Designing a minibinder against a DUF5318 domain-containing protein

The target, a DUF5318 domain-containing protein from Actinomycetes: MRTQRQVVDYSLQKRAVLRDVHNGKVGTLEVCDASPYLKNAARFHGEPTDDRCPVCRRDNLTLVHYIYGDELKQSAGQARKLAELPVLAMTLREFQVFVVEVCQSCAWNHLIEQYLLGRDALNADELDQGGAVASSASGRHRETGSSSQRREGRQ

The 66-residue starting binder: MRYIYLQMQIMYLDGYMFLVRKYKLEDGSYLYKVRLLAKNKQEEYNLKAKNKEEAFEKLRKARREQ

In silico complex, binder last:
């Protein structure tokens, strides 16, 4: 079930700040500020990755998927395991997913992606399967679409 | 005037999620540009603060005055 819509990729923004961290223009403490809330979400609901933290280089990154939308009521803002998202997408009309990378050791964190899921996205995908419509080619190919704006969490 | 981009984050307060862009200012403090993630509401705040805790309290205060 891969019917992500309205995908926004924040990797260019992440790369820009990391360049400034690595050249000393930005201190690590200024970007390693993950809250207890985010760290708990990573610990209990996070998806481990094989990607090493770009700041401390001593730990692998964890991805946290936050869900948000009108139908979610009190569940809005909760972190969910990746395996839960397809079930929710078949149950709810529409909700947003925000993907945050976090290093549980040094507290580096950055929003990396957001997208829309839900039954309305599934229905739209079926309508679009008739061609090379701007279907989800905007995934993680970077640069294509340049859909990211400069926009952005508590802590 | 001149902002150094630092971070893109999510804040959660009282059942609402906010998209937050953090910038460093020339005086060493930070600017948090905070936007409510909701379909039918527009709430945006520009919060100058020395740290995240102060920014969060300013957001909380600003929302109470709504």
């Amino acid at each position: 079930m891969r019917t992500q819509r309205q995908v926004v990729d924040y990797s260019l923004q992440k790369r820009a700040v990391l360049r400034d961290v690595h050249n000393g223009k930005v201190g690590t403490l200024e970007v390693c500020d993950a809250s207890p809330y985010l760290k708990n979400a990573a610990r209990f609901h996070g998806e481990p990755t094989d990607d090493r933290c770009p700041v401390c280089r001593r730990d692998n990154l964890t991805l946290v998927h936050y869900i948000y939308g009108d139908e979610l009521k009190q569940s809005a803002g909760q972190a969910r395991k990746l395996a839960e998202l397809p079930v929710l997408a078949m149950t709810l009309r529409e909700f947003q997913v925000f993907v945050v990378e976090v290093c549980q050791s040094c507290a580096w964190n950055h929003l990396i992606e957001q997208y829309l899921l839900g039954r309305d996205a599934l229905n739209a995908d079926e309508l679009d399967q008739g061609g090379a419509v701007a279907s989800s080619a905007s995934g993680r190919h970077r640069e294509t679409g340049s859909s990211s704006q400069r926009r952005e969490g508590r802590q | 005037m001149r902002y150094i981009y630092l971070q893109m984050q999510i804040m959660y307060l009282d059942g609402y999620m906010f998209l937050v862009r953090k910038y460093k200012l020339e005086d060493g403090s930070y600017l948090y540009k905070v936007r409510l993630l909701a379909k039918n509401k527009q709430e945006e705040y520009n919060l100058k603060a020395k740290n995240k805790e102060e920014a969060f309290e300013k957001l909380r205060k600003a929302r109470r005055e709504q």

The binder's first strand runs from the target's helical Gln13 and Val17, past Asn109 to Leu111, to a largely aromatic patch around Tyr66, Tyr68 and Phe98. Binder Met8 pairs backbones with target Leu111, while binder lysines meet target Glu30 and Asp33. All structures and outcomes here come from computational prediction, and real binding could differ. Each round modifies the parent sequence, the best design so far.

Round 1. R35Q is predicted to improve binding and enters the parent sequence. Neither arginine nor glutamine holds a steady target contact from this third-strand position, so the contacts leave the gain unexplained.

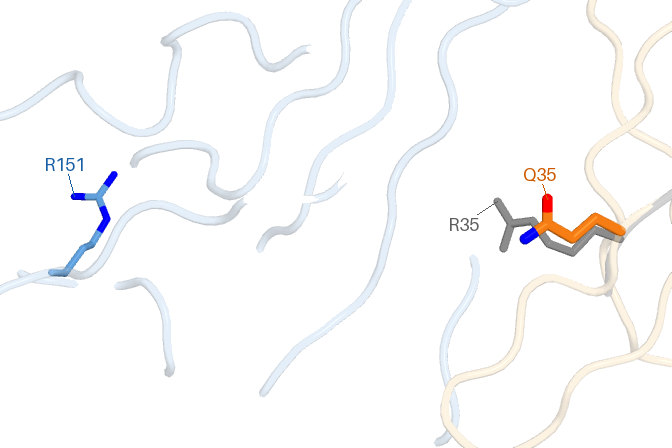
R35Q near target Arg151, with the old side chain gray, the new one orange and target residues blue. Throughout, dashed lines are the polar contacts of just the one model drawn; some don't hold up in repeat predictions, and the text doesn't count them.

Round 2. I4Q/L6V/M17F/Y30R is predicted to be severely damaging and is dropped. Binder Arg30 forms a salt bridge with target Glu30, but binder Lys24 loses its own. On the second strand, Phe17 lacks methionine's backbone hydrogen bond to target Tyr68, and binder Leu37 loses its bond there too. The new pairing may simply displace an old one.

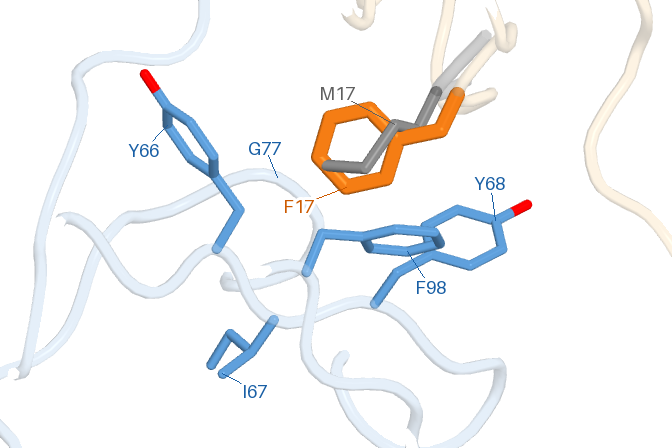
M17F with target Tyr66, Ile67, Tyr68, Gly77 and Phe98.

Round 3. Y12H is predicted to be tolerated, and the parent sequence stays. The smaller first-strand ring shifts its hydrogen bond from the backbone of target Ala76 to that of Gly77 and settles against target Tyr37 and Tyr66. Binder Met17 loses its bond to target Tyr68, so gains and losses may cancel.

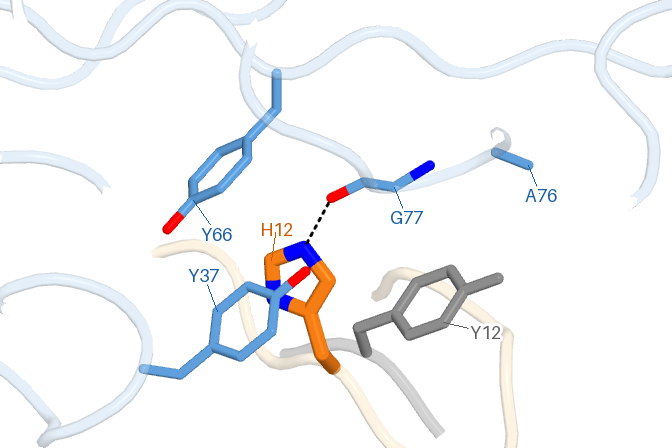
Y12H with target Tyr37, Tyr66, Ala76 and Gly77.

Round 4. With L6T/Q7L/I10L/K52A, predicted binding is much weaker, and the set is discarded. Binder Gln7 had hydrogen-bonded to target Asp33 and the backbones of Val31 and Asn109. Leucine packs nearby, but its side chain cannot make such bonds. Binder Thr6 also gives up leucine's contacts with target Val26 and Glu30.

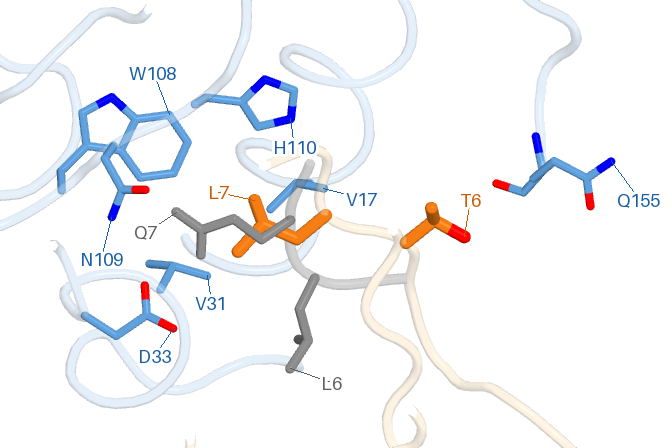
Q7L and L6T with target Val17, Val31, Asp33, Trp108, Asn109 and His110.

Round 5. Y5F/Q9P is predicted to destabilize the complex greatly and is not kept. Binder Phe5 lacks the hydroxyl that bonded to target His110. Proline, having no backbone NH, probably disturbs the first strand: the binder shifts, and its Met8 no longer pairs with target Leu111.

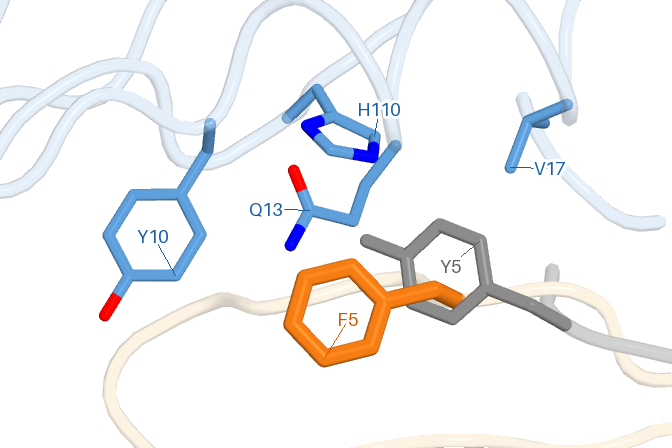
Y5F with target Tyr10, Gln13, Val17 and His110, the old binder overlaid on the new pose.

Round 6. Q7Y/M8T/Y12H/K39Q is predicted to impair binding and is set aside. Binder Tyr7 keeps a bond to target Asp33 but loses those to the target backbone, a plausible cost. Binder Thr8 preserves strand pairing, while Gln39 gives up the loop's salt bridge to target Glu94.

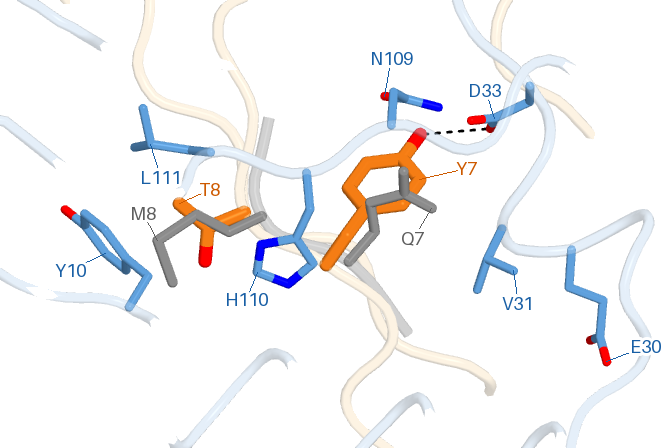
Q7Y and M8T with target Tyr10, Val31, Asp33, Asn109, His110 and Leu111.

Round 7. Q7P/I10K/Y12K/L37F is predicted to be highly damaging and is dropped. No reliable binding arrangement emerges, so contacts cannot be compared. Proline in the pairing strand and lysines facing an aromatic patch are both plausible causes.

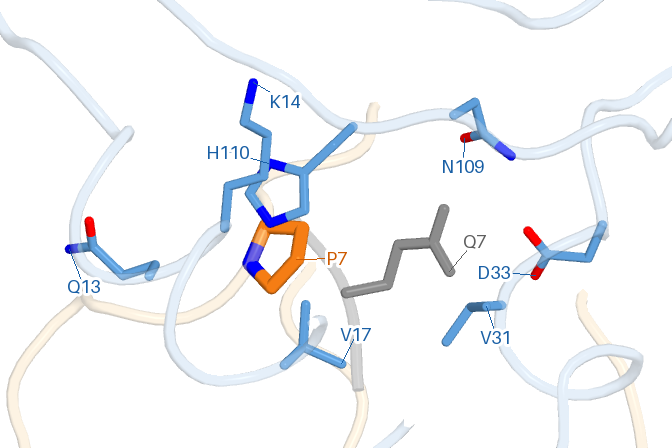
Q7P overlaid on the earlier design's pose, with target Val31, Asp33, Asn109 and His110.

Round 8. For I10A/Y12G/Y16T/L37Q, predicted binding is far weaker, leaving the parent sequence unchanged. The binder docks differently: its Ala10 touches target Tyr37 instead of Tyr66, and its Gly12 has no lasting contact. These small residues probably offer too little surface to the aromatic patch.

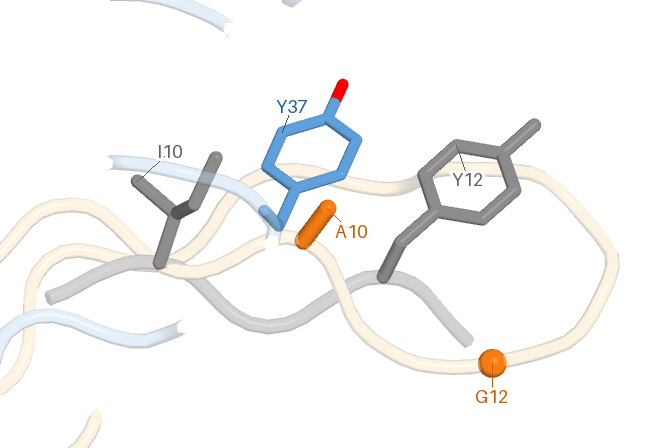
Y12G and I10A with target Tyr37, the old binder overlaid on the new pose.

Round 9. Y5R/Q7A/M8L/M17L is predicted to impair binding severely and is discarded. Binder Arg5 only grazes the target helix that tyrosine rested on, and Ala7 loses glutamine's hydrogen bonds. Binder Leu8 still pairs with target Leu111 and Leu17 still reaches target Phe98, but the binder shifts.

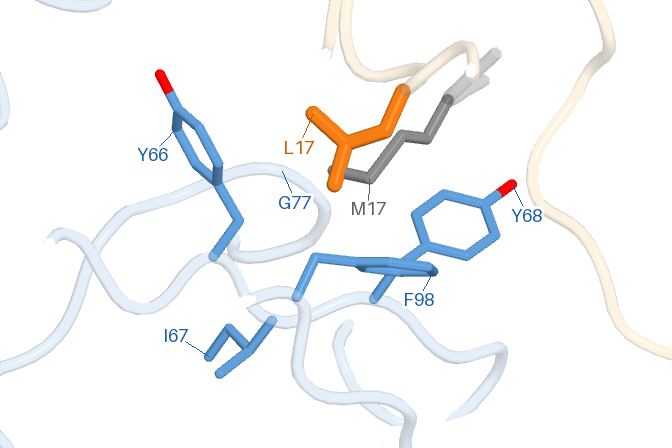
M17L with target Tyr66, Ile67, Tyr68, Gly77 and Phe98.

Round 10. M8V/Y12H/L37I/K39S is predicted to be advantageous and joins the parent sequence. Binder Val8, a good strand former, keeps the pairing and adds contact with target His110. In the loop, binder Ile37 lies against target Tyr68 and Phe98, and Ser39 exchanges the salt bridge to target Glu94 for a hydrogen bond to Asp70. Y12H alone was neutral, suggesting that the gain needs at least one of the other replacements.

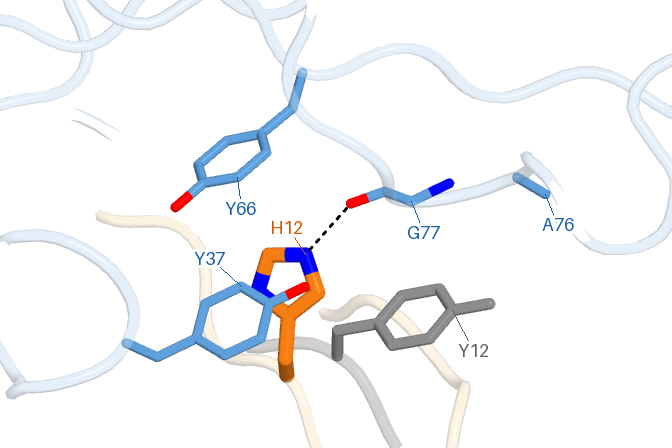
Y12H with target Tyr37, Tyr66, Ala76 and Gly77.

Round 11. Y30N leaves predicted binding about the same and is not adopted. The third-strand tyrosine touched and hydrogen-bonded to target Glu30, whereas asparagine makes no steady contact. That bond appears dispensable.

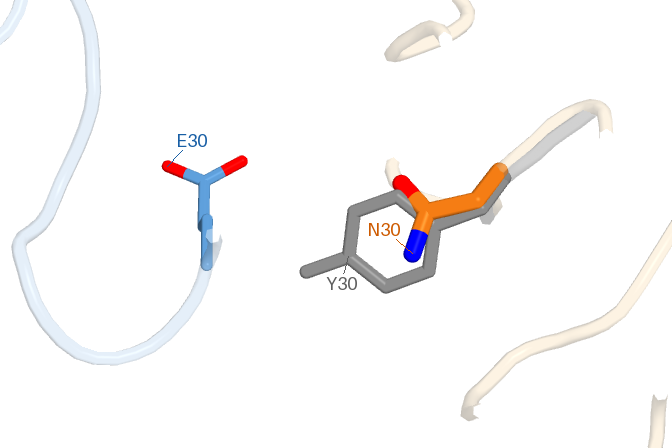
Y30N with target Glu30.

Round 12. I4Y/M17F is predicted to destabilize the complex and is dropped. Binder Tyr4 contacts target Val26 instead of Lys25. Binder Phe17 keeps methionine's contact with target Gly77 but loses Tyr66 and Phe98. A rigid ring may fit less well here, although it reached both in round 2, and neither round tests it alone.

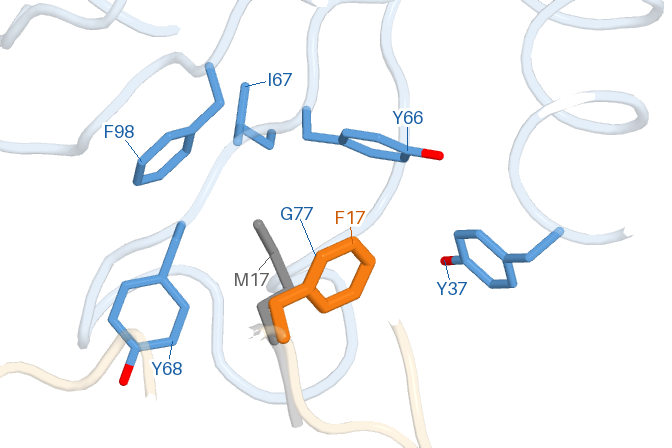
M17F with target Tyr37, Tyr66, Tyr68, Gly77 and Phe98.

Round 13. Q9I/K22V is predicted to be tolerated, and the parent sequence stands. The binder loses Gln9's hydrogen bonds to target Asp33 and Asn109, along with second-strand Lys22's links to target Glu30 and Asp33. Binder Lys52, on the helix, now forms a salt bridge with target Asp33 and may compensate.

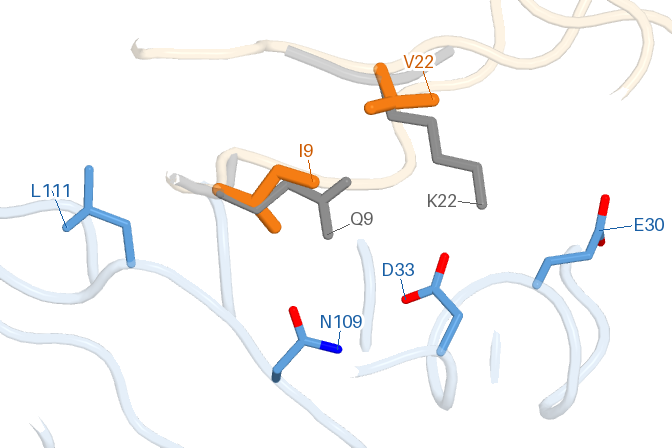
Q9I and K22V with target Glu30, Asp33, Asn109 and Leu111.

Round 14. With Q9R/Y30L, predicted binding hardly changes, so neither is kept. Binder Arg9 substitutes a salt bridge to target Asp33 for glutamine's hydrogen bonds, and Leu30 loses contact with target Glu30. Both positions seem permissive.

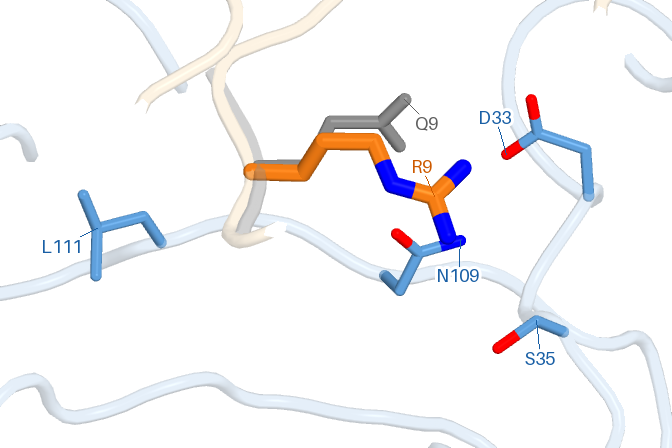
Q9R with target Asp33, Ser35, Asn109 and Leu111.

Round 15. L6F/Q7S/I10F/I37Y is predicted to be very damaging and is discarded. The binder shifts, and its short Ser7 holds none of glutamine's contacts. Binder Phe10 loses target Phe98 and Leu111, and Tyr37 loses target Tyr68 and Phe98, suggesting that these rings fit less well than isoleucine.

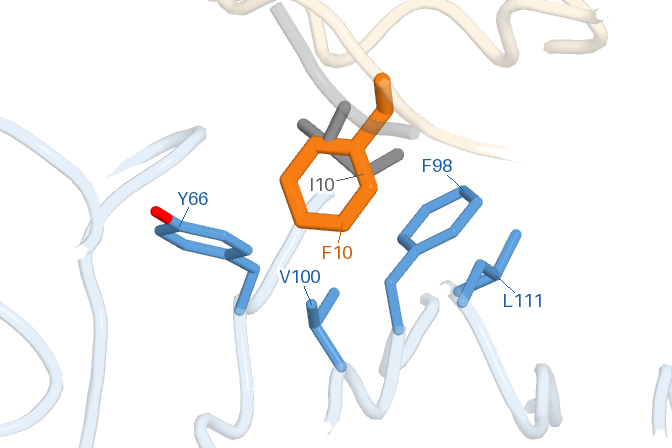
I10F with target Tyr66, Phe98, Val100 and Leu111.

Round 16. L6I is predicted to be neutral and is not carried forward. The binder's isoleucine keeps leucine's contact with target Val26 and trades Val31 for Glu30, apparently an even exchange.

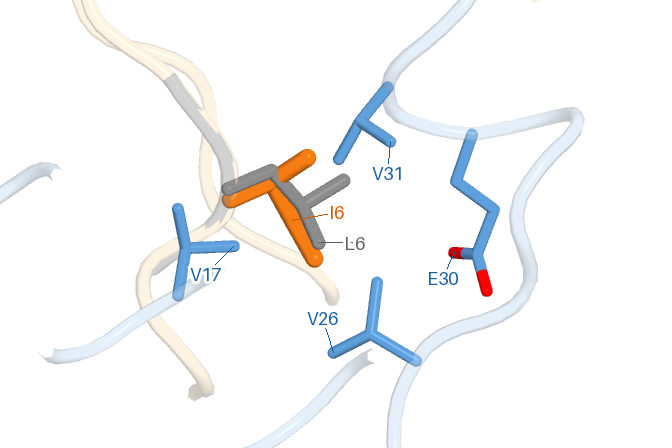
L6I with target Val17, Val26, Glu30 and Val31.

Round 17. L6E/Y30F is predicted to stabilize the complex and enters the parent sequence. Binder Glu6 leaves target Val26 and Val31 and scarcely touches the target. Binder Tyr5 takes over both valines and moves its hydrogen bond from target His110 to Glu30, which binder Phe30 still touches but no longer bonds to. This repacking may explain the gain, though neither replacement is tested alone.

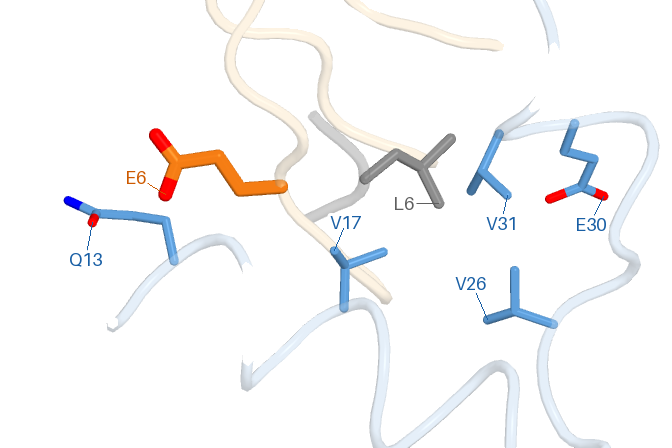
L6E with target Gln13, Val17, Val26, Glu30 and Val31.

The best design carries L6E/M8V/Y12H/Y30F/R35Q/L37I/K39S. Its predicted binding is much stronger than that of the starting binder, and its interface is modelled with confidence.

Final sequence: MRYIYEQVQIMHLDGYMFLVRKYKLEDGSFLYKVQLIASNKQEEYNLKAKNKEEAFEKLRKARREQ

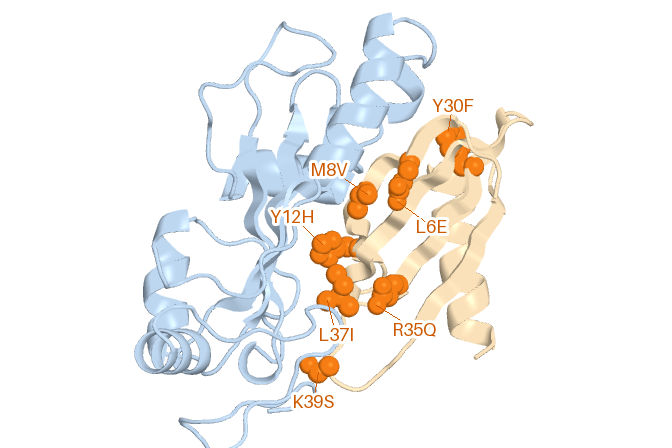
The final complex, with the target pale blue, the binder pale orange and side chains that differ from the start as orange spheres.

The predictions favor a regular first strand, with binder position 8 pairing backbones with target Leu111, and valine suits that position. Binder Tyr5 supplies a ring for the target's valines and a hydroxyl for its Glu30, while Gln7 supplies an amide for the target backbone. At the aromatic patch, the favored binder side chains are aliphatic Ile10, Met17 and Ile37, with tyrosine or histidine at 12 and a small polar serine at 39 near target Asp70. Binder lysines complement target Glu30 and Asp33, although positions 6, 9, 22 and 30 allow some variety.

The predictions disfavor proline in the first strand, loss of binder Tyr5 or Gln7, very small or charged residues at 10 and 12, and aromatic rings at 10, 17 and 37. These cautions all come from combined replacements, so the cost of each alone remains uncertain.